Reading the interface between a minibinder and arsenate reductase

The target is arsenate reductase from Aliicoccus persicus, possibly a single domain of the protein. The binder is a 70-residue minibinder.

Target sequence: MVKIYGYKKCSTCMKAKKFLSENNKDVTFIDMVEDRLDKDTISDVIAQSGEDIDSFFNTRGKKFKELELKDKLPAMSDDEKLDVLASDGMLIKRPITVSRDAVVIGFNENTYRETFKL

Starting binder: QNPPSFSAAQKIIIIFLYFYYKRRRELREQIREAKEAAGLDTKEVEEEEEEDEDMEIEMKDKYEEVRRQA

Structure prediction before any mutation:
Amino acid sequence: MVKIYGYKKCSTCMKAKKFLSENNKDVTFIDMVEDRLDKDTISDVIAQSGEDIDSFFNTRGKKFKELELKDKLPAMSDDEKLDVLASDGMLIKRPITVSRDAVVIGFNENTYRETFKL
Amino acid sequence: QNPPSFSAAQKIIIIFLYFYYKRRRELREQIREAKEAAGLDTKEVEEEEEEDEDMEIEMKDKYEEVRRQA
């Protein structure tokens, strides 16, 4: 089973869902914009990815710029960053694809084929 | 149903901006894929793609309201 965290109005997110479903994956789509994720869920995904928490921010997004996060992030603790990511799903990069063995940020067919052995 | 308050000029701008950002996002997606295939850095174009996607989503909601307005 594969989970996709995204937004139903995001065409890239829907392409990712369609691509994985067509390649015989059992996909669960989670709309993290309309149904905000709790901190623990976000923390678990970041931990599984092995990536830096800063990599999960949608840095070009309107909300990111409004909160002036580019200048604030370097001084924030990881717990404060998790609070911010949990506050609005538009702050999180999308889509994020999670399986038992991998976390993939963004949509790329070649990356999906390699990661999920399609 | 709450009718939209868009003027005729606003409707034209909304239609234009929706298709403009959609087209830009699609182009940036193609550029990112080409850069990945060539082993080039994709960080800047990924950030540009995310920005265009956010704008496309905002404009899509307004565009759909314009289309429903008979």

The target's site includes a stretch from Tyr7 to Lys15, another from Asn58 to Lys65, the region around Arg94, and residues from Ile105 to Asn110. The starting binder cannot be placed on it with confidence.

Every structure and outcome here is computed, and none comes from a binding experiment. Each round makes swaps in the working design, the best binder so far, and they carry forward only if they improve it. Swaps come in pairs, so an outcome belongs to both.

Problem 1. What happens with Glu29→Gln in the binder's first helix and Glu50→Asn in its second?

Solution. Predicted binding is essentially unchanged, and the starting binder stays. Gln29 hydrogen-bonds to target Lys15, and Asn50 to the backbone of target Arg94. Neutral amides suit such bonds, but these bring no clear advantage.

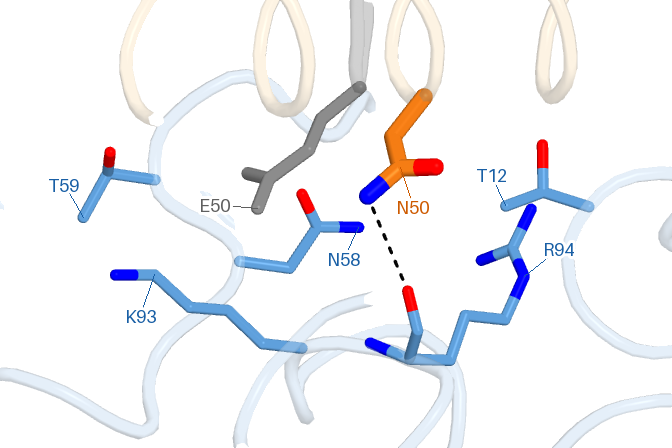
Glu50→Asn with target Asn58, Lys93 and Arg94, showing the old side chain in gray, the new in orange and target residues in blue. Each close-up shows one of several predicted models, with close polar atoms joined by dashes; the discussion ignores those that don't recur across predictions.

Problem 2. How does the binder fare with Glu36→Arg in the first helix and Ile57→Asp in the second?

Solution. It is predicted to bind more weakly. One swap reverses a charge and the other replaces a hydrophobic side chain with an acid. Neither version has a reliable placement, so contacts cannot explain the drop.

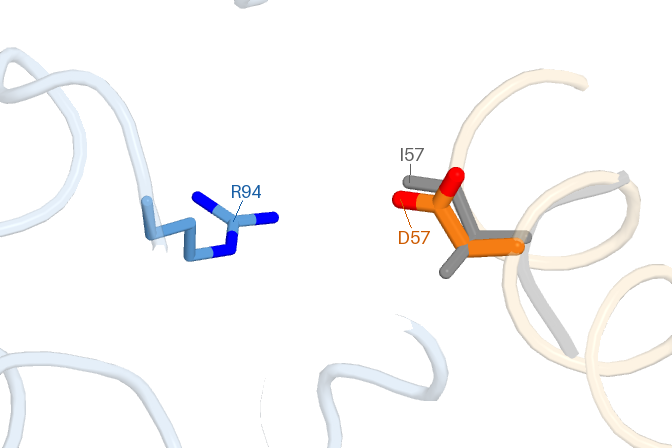
Ile57→Asp with target Arg94, the old binder laid onto the new pose.

Problem 3. What follows from Arg25→Gln in the first helix and Glu50→Gln in the second?

Solution. Predicted affinity rises sharply, and this becomes the working design. The binder now has a defined position. Gln50 lies against target Asn58, Lys93 and Arg94 and hydrogen-bonds to the backbone of Ile92 and Arg94, while Gln25 only grazes target Ser11 and Thr12. Glutamine can donate hydrogen bonds, unlike charged glutamate, and reaches farther than asparagine, which may explain its fit at position 50.

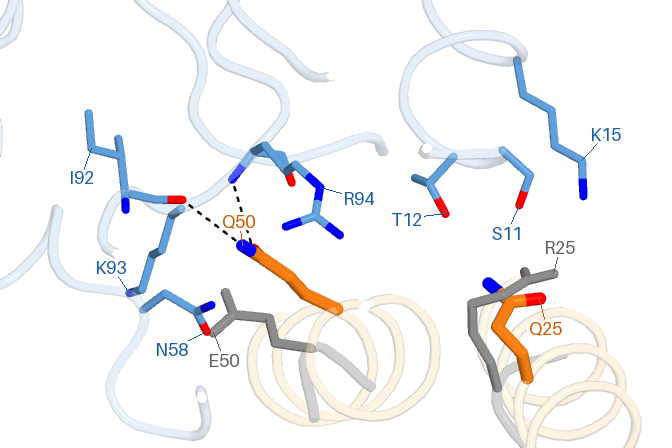
Glu50→Gln and Arg25→Gln with target Ser11, Thr12, Ile92, Lys93 and Arg94.

Problem 4. What do Gln50→Tyr and Asp54→Glu, a turn apart on the second helix, do?

Solution. The pair is predicted to be harmful. Tyr50 touches target Lys93 but lacks glutamine's backbone bonds. Glu54 keeps aspartate's hydrogen bond to target Asn58 and salt bridge to Arg94, yet shifts from Met90 toward Gly61 and Lys62. Binder Glu36 also loses its hold on target Asn108 to Asn110, suggesting that the larger side chains displace the binder.

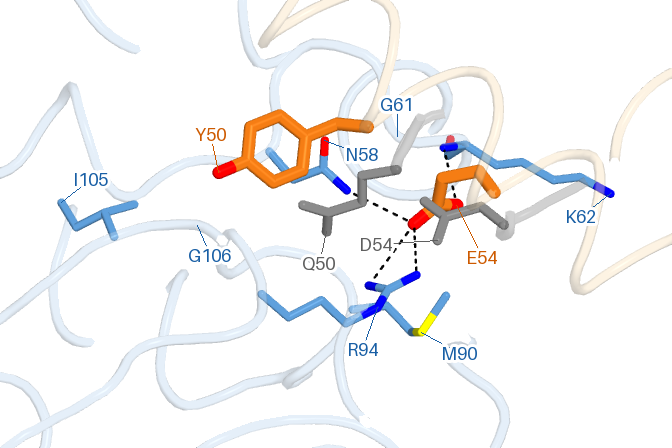
Asp54→Glu and Gln50→Tyr with target Asn58, Gly61, Lys62, Met90 and Arg94.

Problem 5. What is the effect of Glu29→Asp together with Gln50→Glu?

Solution. Predicted binding is weaker. Asp29 keeps the salt bridge to target Lys15 but not the packing against it. Glu50 leaves the target's Ile92 and Arg94 backbone to pair with Arg60, and binder Glu36 again loses contacts. A salt bridge seems a poor substitute for the amide's bonds.

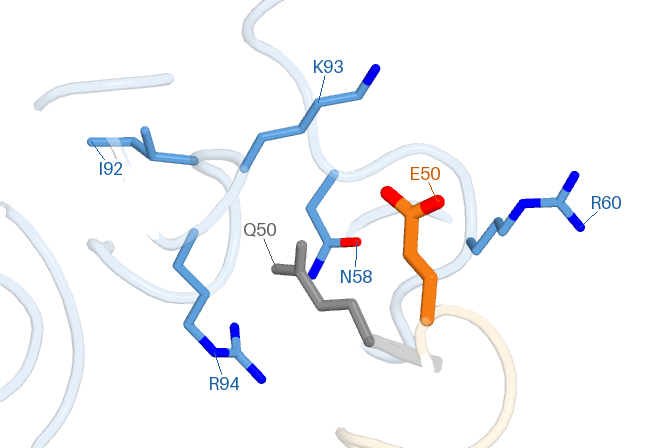
Gln50→Glu with target Asn58, Arg60, Ile92, Lys93 and Arg94.

Problem 6. How do Thr42→Val, in the binder's connecting loop, and Ile57→Gly affect the design?

Solution. Predicted affinity falls steeply, and the placement becomes uncertain. Valine lacks the hydroxyl that threonine offers for hydrogen bonding to target Asn108. Glycine removes the side chain that rested on target Tyr7 and Lys9, and it tends to loosen helices. Either loss could matter.

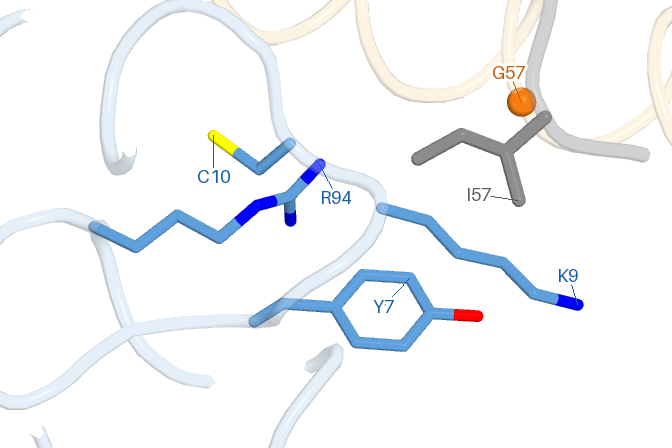
Ile57→Gly with target Tyr7, Lys9, Cys10 and Arg94.

Problem 7. What comes of Glu53→Phe and Ile57→Phe on the second helix?

Solution. The variant scores far below the working design, with no dependable pose. Glu53 lay against target Cys10 and hydrogen-bonded to Ser11 and Thr12, which phenylalanine's ring cannot do. Position 57 stays hydrophobic, but a ring may be too bulky beside target Tyr7 and Lys9.

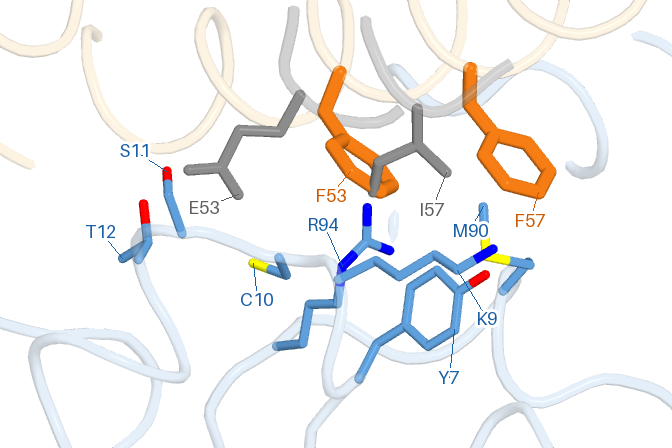
Glu53→Phe and Ile57→Phe with target Tyr7, Lys9, Cys10, Ser11 and Thr12.

Problem 8. Where do Leu17→Lys and Gln25→Arg, both in the first helix, take the design?

Solution. Predicted binding is stronger, and both swaps carry forward. Position 17 has no lasting target contact before or after. Arg25 sits near the like charge of target Lys15, while binder Glu49 gains a hydrogen bond to target Thr12. These contacts do not readily explain the gain. Since the original Arg25 is back, Gln50 probably drove round 3.

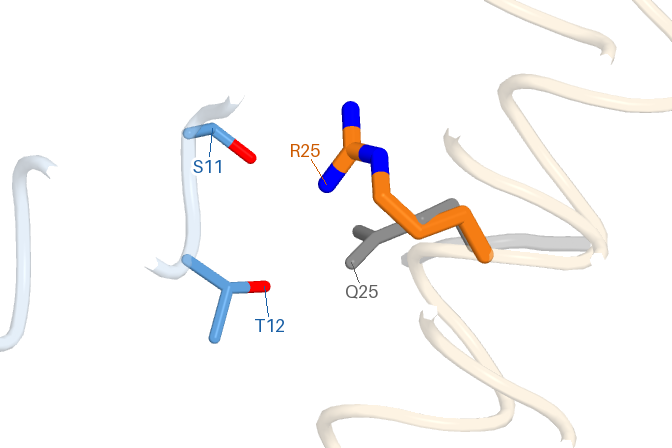
Gln25→Arg with target Ser11 and Thr12.

Problem 9. What happens when Glu44→Gln and Asp54→Asn turn second-helix acids into amides?

Solution. The binder is predicted to bind much more weakly and can no longer be reliably placed. Glu44 only brushed target Arg60, whereas Asp54 engaged target Asn58, Met90 and Arg94. Asparagine keeps the size but cannot form the salt bridge to Arg94, making it the likelier cause.

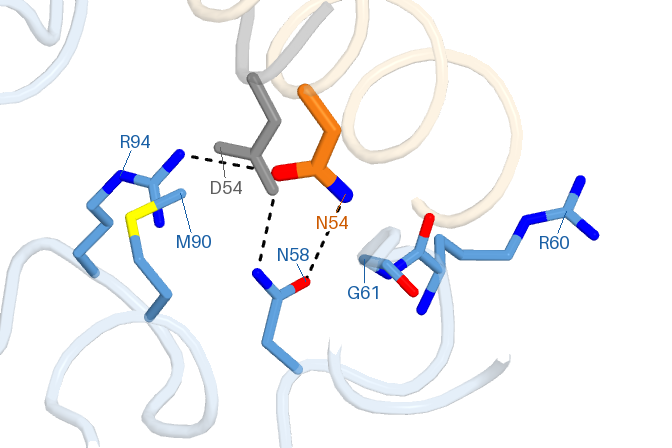
Asp54→Asn with target Asn58, Met90 and Arg94.

Problem 10. How does the second helix respond to Glu48→Ala and Glu58→Gln?

Solution. Predicted affinity falls. Binder Glu48 formed a salt bridge with target Arg60, and binder Glu58 with target Lys62. Their neutral replacements hardly reach those partners, suggesting that charge pairing along this basic stretch is useful.

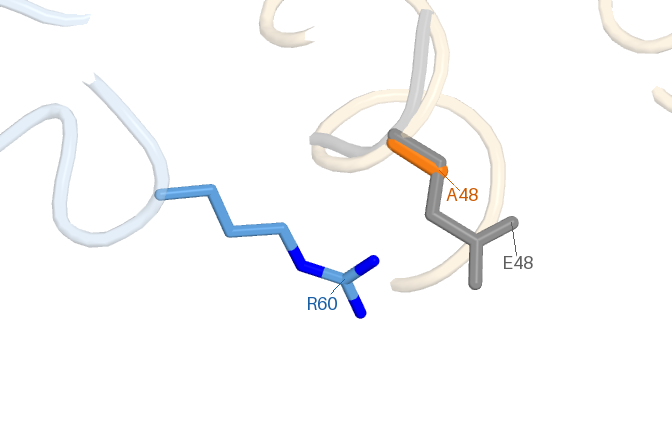
Glu48→Ala with target Arg60.

Problem 11. What results from Ala38→Leu in the first helix and Glu53→Asp in the second?

Solution. The variant scores above the working design and replaces it. The shorter Asp53 gives up hydrogen bonds to the target's Ser11 and Thr12 side chains, keeps Cys10 and the Ser11 backbone, and gains a salt bridge to Arg94. Binder Arg25, Arg32 and Glu36 gain packing against target Ser11, Phe107 and Glu109, respectively. Position 38 makes no persistent contact either way, though leucine could help indirectly.

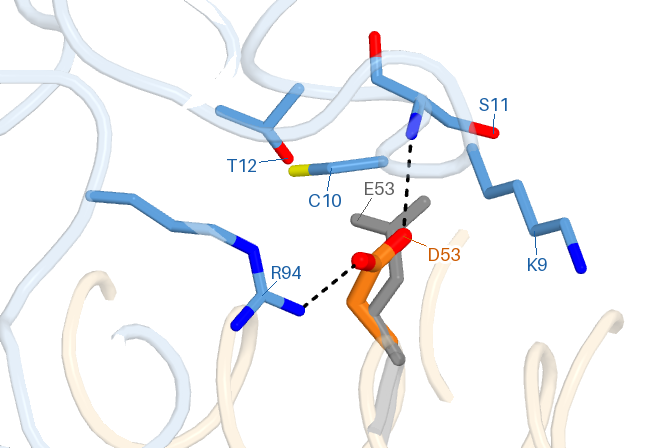
Glu53→Asp with target Cys10, Ser11, Thr12 and Arg94.

Problem 12. What do Glu51→Ala and Asp53→Met do on the second helix?

Solution. Together they are predicted to be harmful. Ala51 still touches target Arg60, and Met53 lies against target Cys10, Thr12 and Arg94. However, the salt bridges to both arginines disappear, along with the bond to the Ser11 backbone. Nonpolar contact apparently cannot replace them.

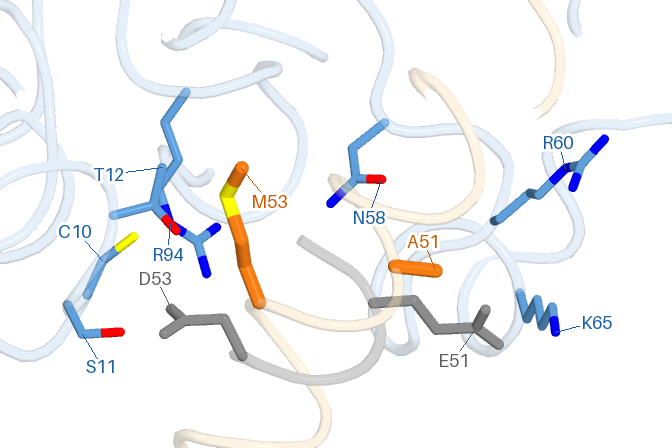
Asp53→Met and Glu51→Ala with target Cys10, Thr12, Arg60 and Arg94.

Problem 13. How does Glu56→Tyr combine with its neighbor Ile57→Gly?

Solution. Predicted binding is far weaker. Glu56 only skimmed target Ser11, but Ile57 covered target Tyr7, Lys9 and Cys10, and neither replacement holds a contact. Both rounds with Gly57 show large drops, pointing to isoleucine's packing or its support of the helix.

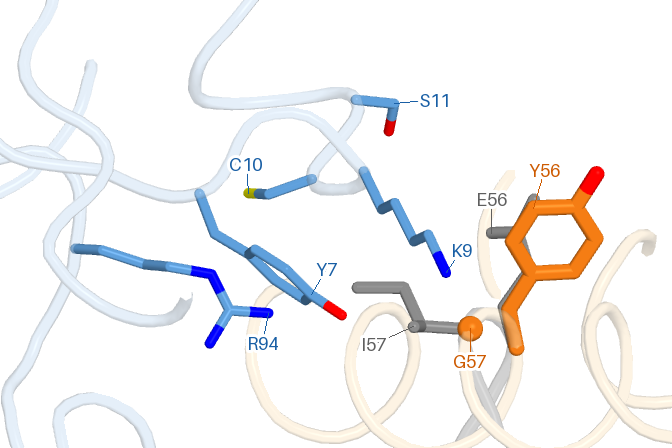
Ile57→Gly and Glu56→Tyr with target Tyr7, Lys9, Cys10 and Ser11.

Problem 14. What is the outcome of Glu44→Asp and Glu48→Tyr?

Solution. The design is predicted to bind more weakly. Both glutamates now sit just within reach of target Arg60. Asp44 drifts away, while Tyr48 settles against it. Elsewhere, binder Glu47 loses packing with target Lys93, and binder Asp53 trades its bridge to target Arg94 for a hydrogen bond to Thr12, possibly a costly exchange.

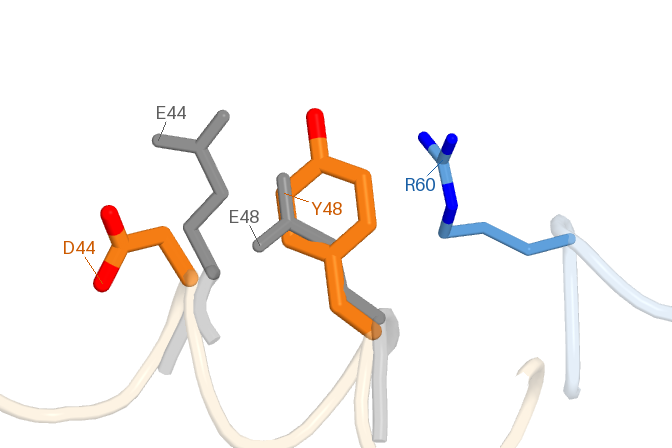
Glu48→Tyr and Glu44→Asp with target Arg60.

Problem 15. What happens with Glu36→Tyr in the first helix and Glu48→Asp in the second?

Solution. Predicted affinity falls a long way. Glu36 lay against target Asn108 and Glu109 and, despite the latter's like charge, hydrogen-bonded to the backbone of Glu109 and Asn110. Tyr36 merely rests on Asn110, and binder Arg25, Glu29 and Arg32 lose packing too. Asp48 gains a salt bridge to target Arg60, so position 36 is the stronger suspect.

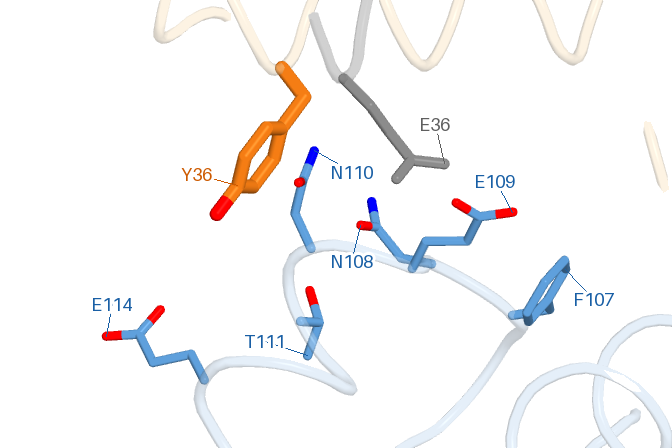
Glu36→Tyr with target Asn108, Glu109 and Asn110.

Problem 16. How does the first helix take Arg32→Gln and Glu36→Pro?

Solution. This version scores below the working design. Position 32 leaves target Phe107 to hydrogen-bond with Lys15. Pro36, which also tends to disrupt helices, only grazes target Asn110, and binder Thr42 loses its bond to target Asn108. Proline has no side-chain acceptor for the backbone NH groups that Glu36 probably caps.

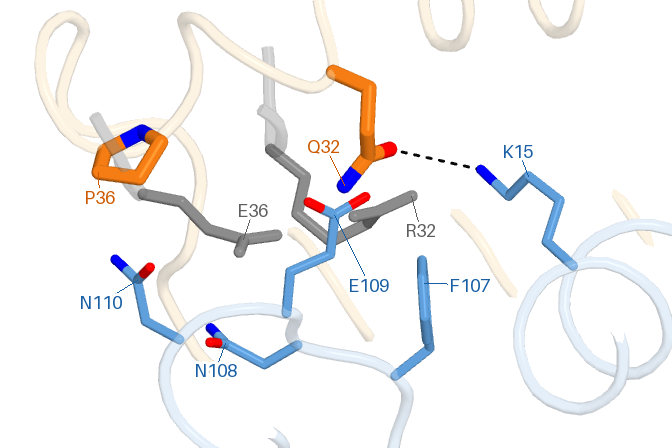
Glu36→Pro and Arg32→Gln with target Lys15, Phe107, Glu109 and Asn110.

Problem 17. What follows from Glu46→Met and Gln50→Lys on the second helix?

Solution. The pair is predicted to be very harmful, leaving the pose unresolved. Glu46 made only light contact with target Ile105 to Asn108. Lysine replaces Gln50's backbone-binding amide with a positive charge, which target Lys93 and Arg94 would likely repel.

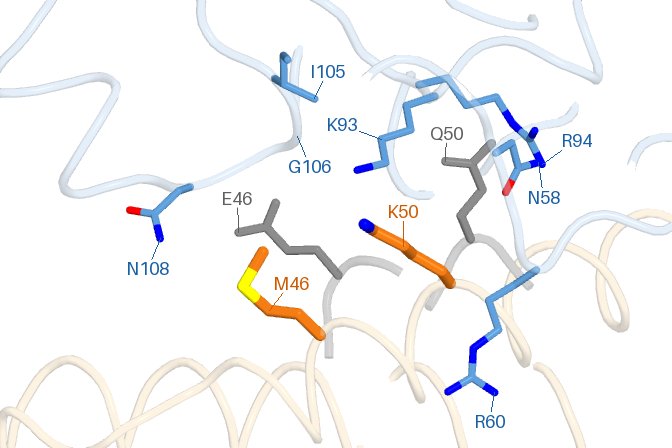
Gln50→Lys and Glu46→Met with target Lys93, Arg94, Ile105 and Asn108.

Problem 18. What do Glu46→Ile and Asp54→Leu do to the design?

Solution. Predicted binding weakens greatly, and no trustworthy placement remains. Leucine could suit target Met90, but cannot reproduce Asp54's bonds to target Asn58 and Arg94. Position 46 turns hydrophobic here and in round 17, so it may contribute to both drops despite its light contacts.

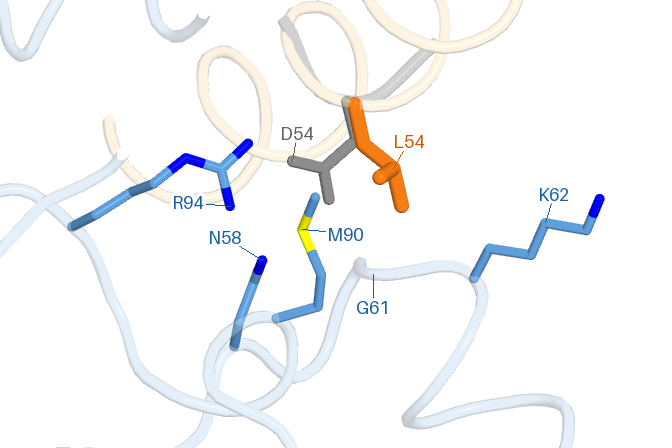
Asp54→Leu with target Asn58, Met90 and Arg94.

Problem 19. How does the binder fare with Glu36→Lys and Asp53→Glu?

Solution. It scores far below the working design. Lys36 touches target Asn108 and bonds to Thr111 but loses the Glu109 and Asn110 backbone bonds. Glu53 regains target Ser11 and Thr12 side-chain bonds while giving up Arg94. Earlier working designs tolerated Glu53, so much of the loss may come from Lys36, even though its charge complements target Glu109.

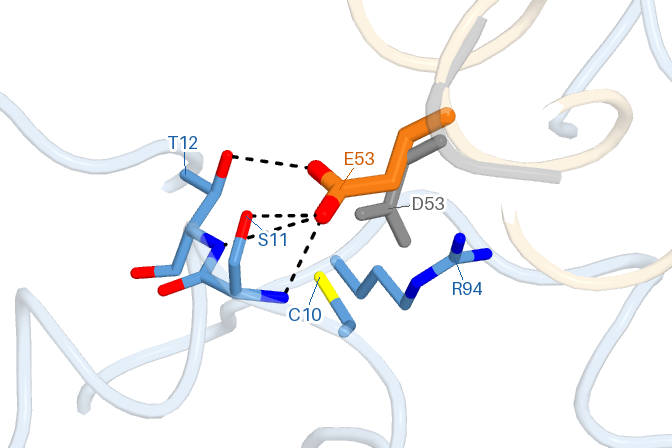
Asp53→Glu with target Cys10, Ser11, Thr12 and Arg94.

The best design is the one from round 11, carrying Leu17→Lys, Ala38→Leu, Glu50→Gln and Glu53→Asp. It is predicted to bind far more tightly than the start, and its modelled interface is confident.

Final binder: QNPPSFSAAQKIIIIFKYFYYKRRRELREQIREAKEALGLDTKEVEEEEQEDDDMEIEMKDKYEEVRRQA

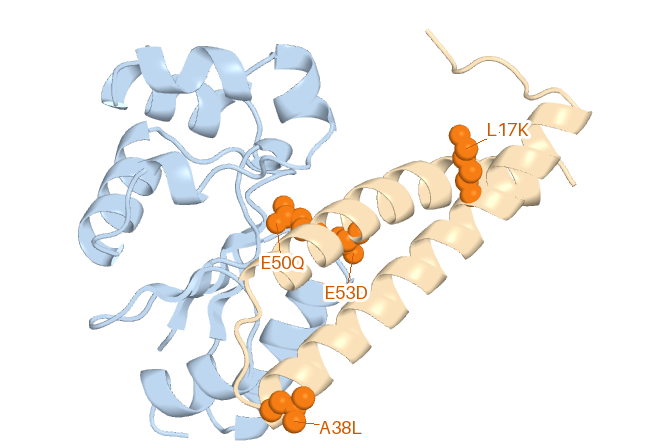
The final complex, with the target pale blue, the binder pale orange and side chains that differ from the start as orange spheres.

For this target, the predictions favor a second helix that surrounds target Arg94 with precisely sized polar groups. Binder position 50 is best as glutamine, bonding to the target's Ile92 and Arg94 backbone. Positions 53 and 54 favor short acids that pair with Arg94, and position 57 favors isoleucine against target Tyr7, Lys9 and Cys10.

Around that center, the modelled interface matches the target's basic residues with binder acids: Glu29 with Lys15, Glu47 with Arg60 and Lys93, Glu51 with Arg60, Glu58 with Lys62, and Asp61 with Lys9. A second anchor uses binder Glu36 on the target's Glu109 and Asn110 backbone, with binder Thr42 bonding to target Asn108.

With the caution that swaps came in pairs, the predictions argue against charged or aromatic residues at binder position 50, uncharged ones at 53 and 54, glycine, aspartate or phenylalanine at 57, and basic residues, tyrosine or proline at 36. They do not favor an extra salt bridge or more nonpolar contact that comes at the expense of these anchors.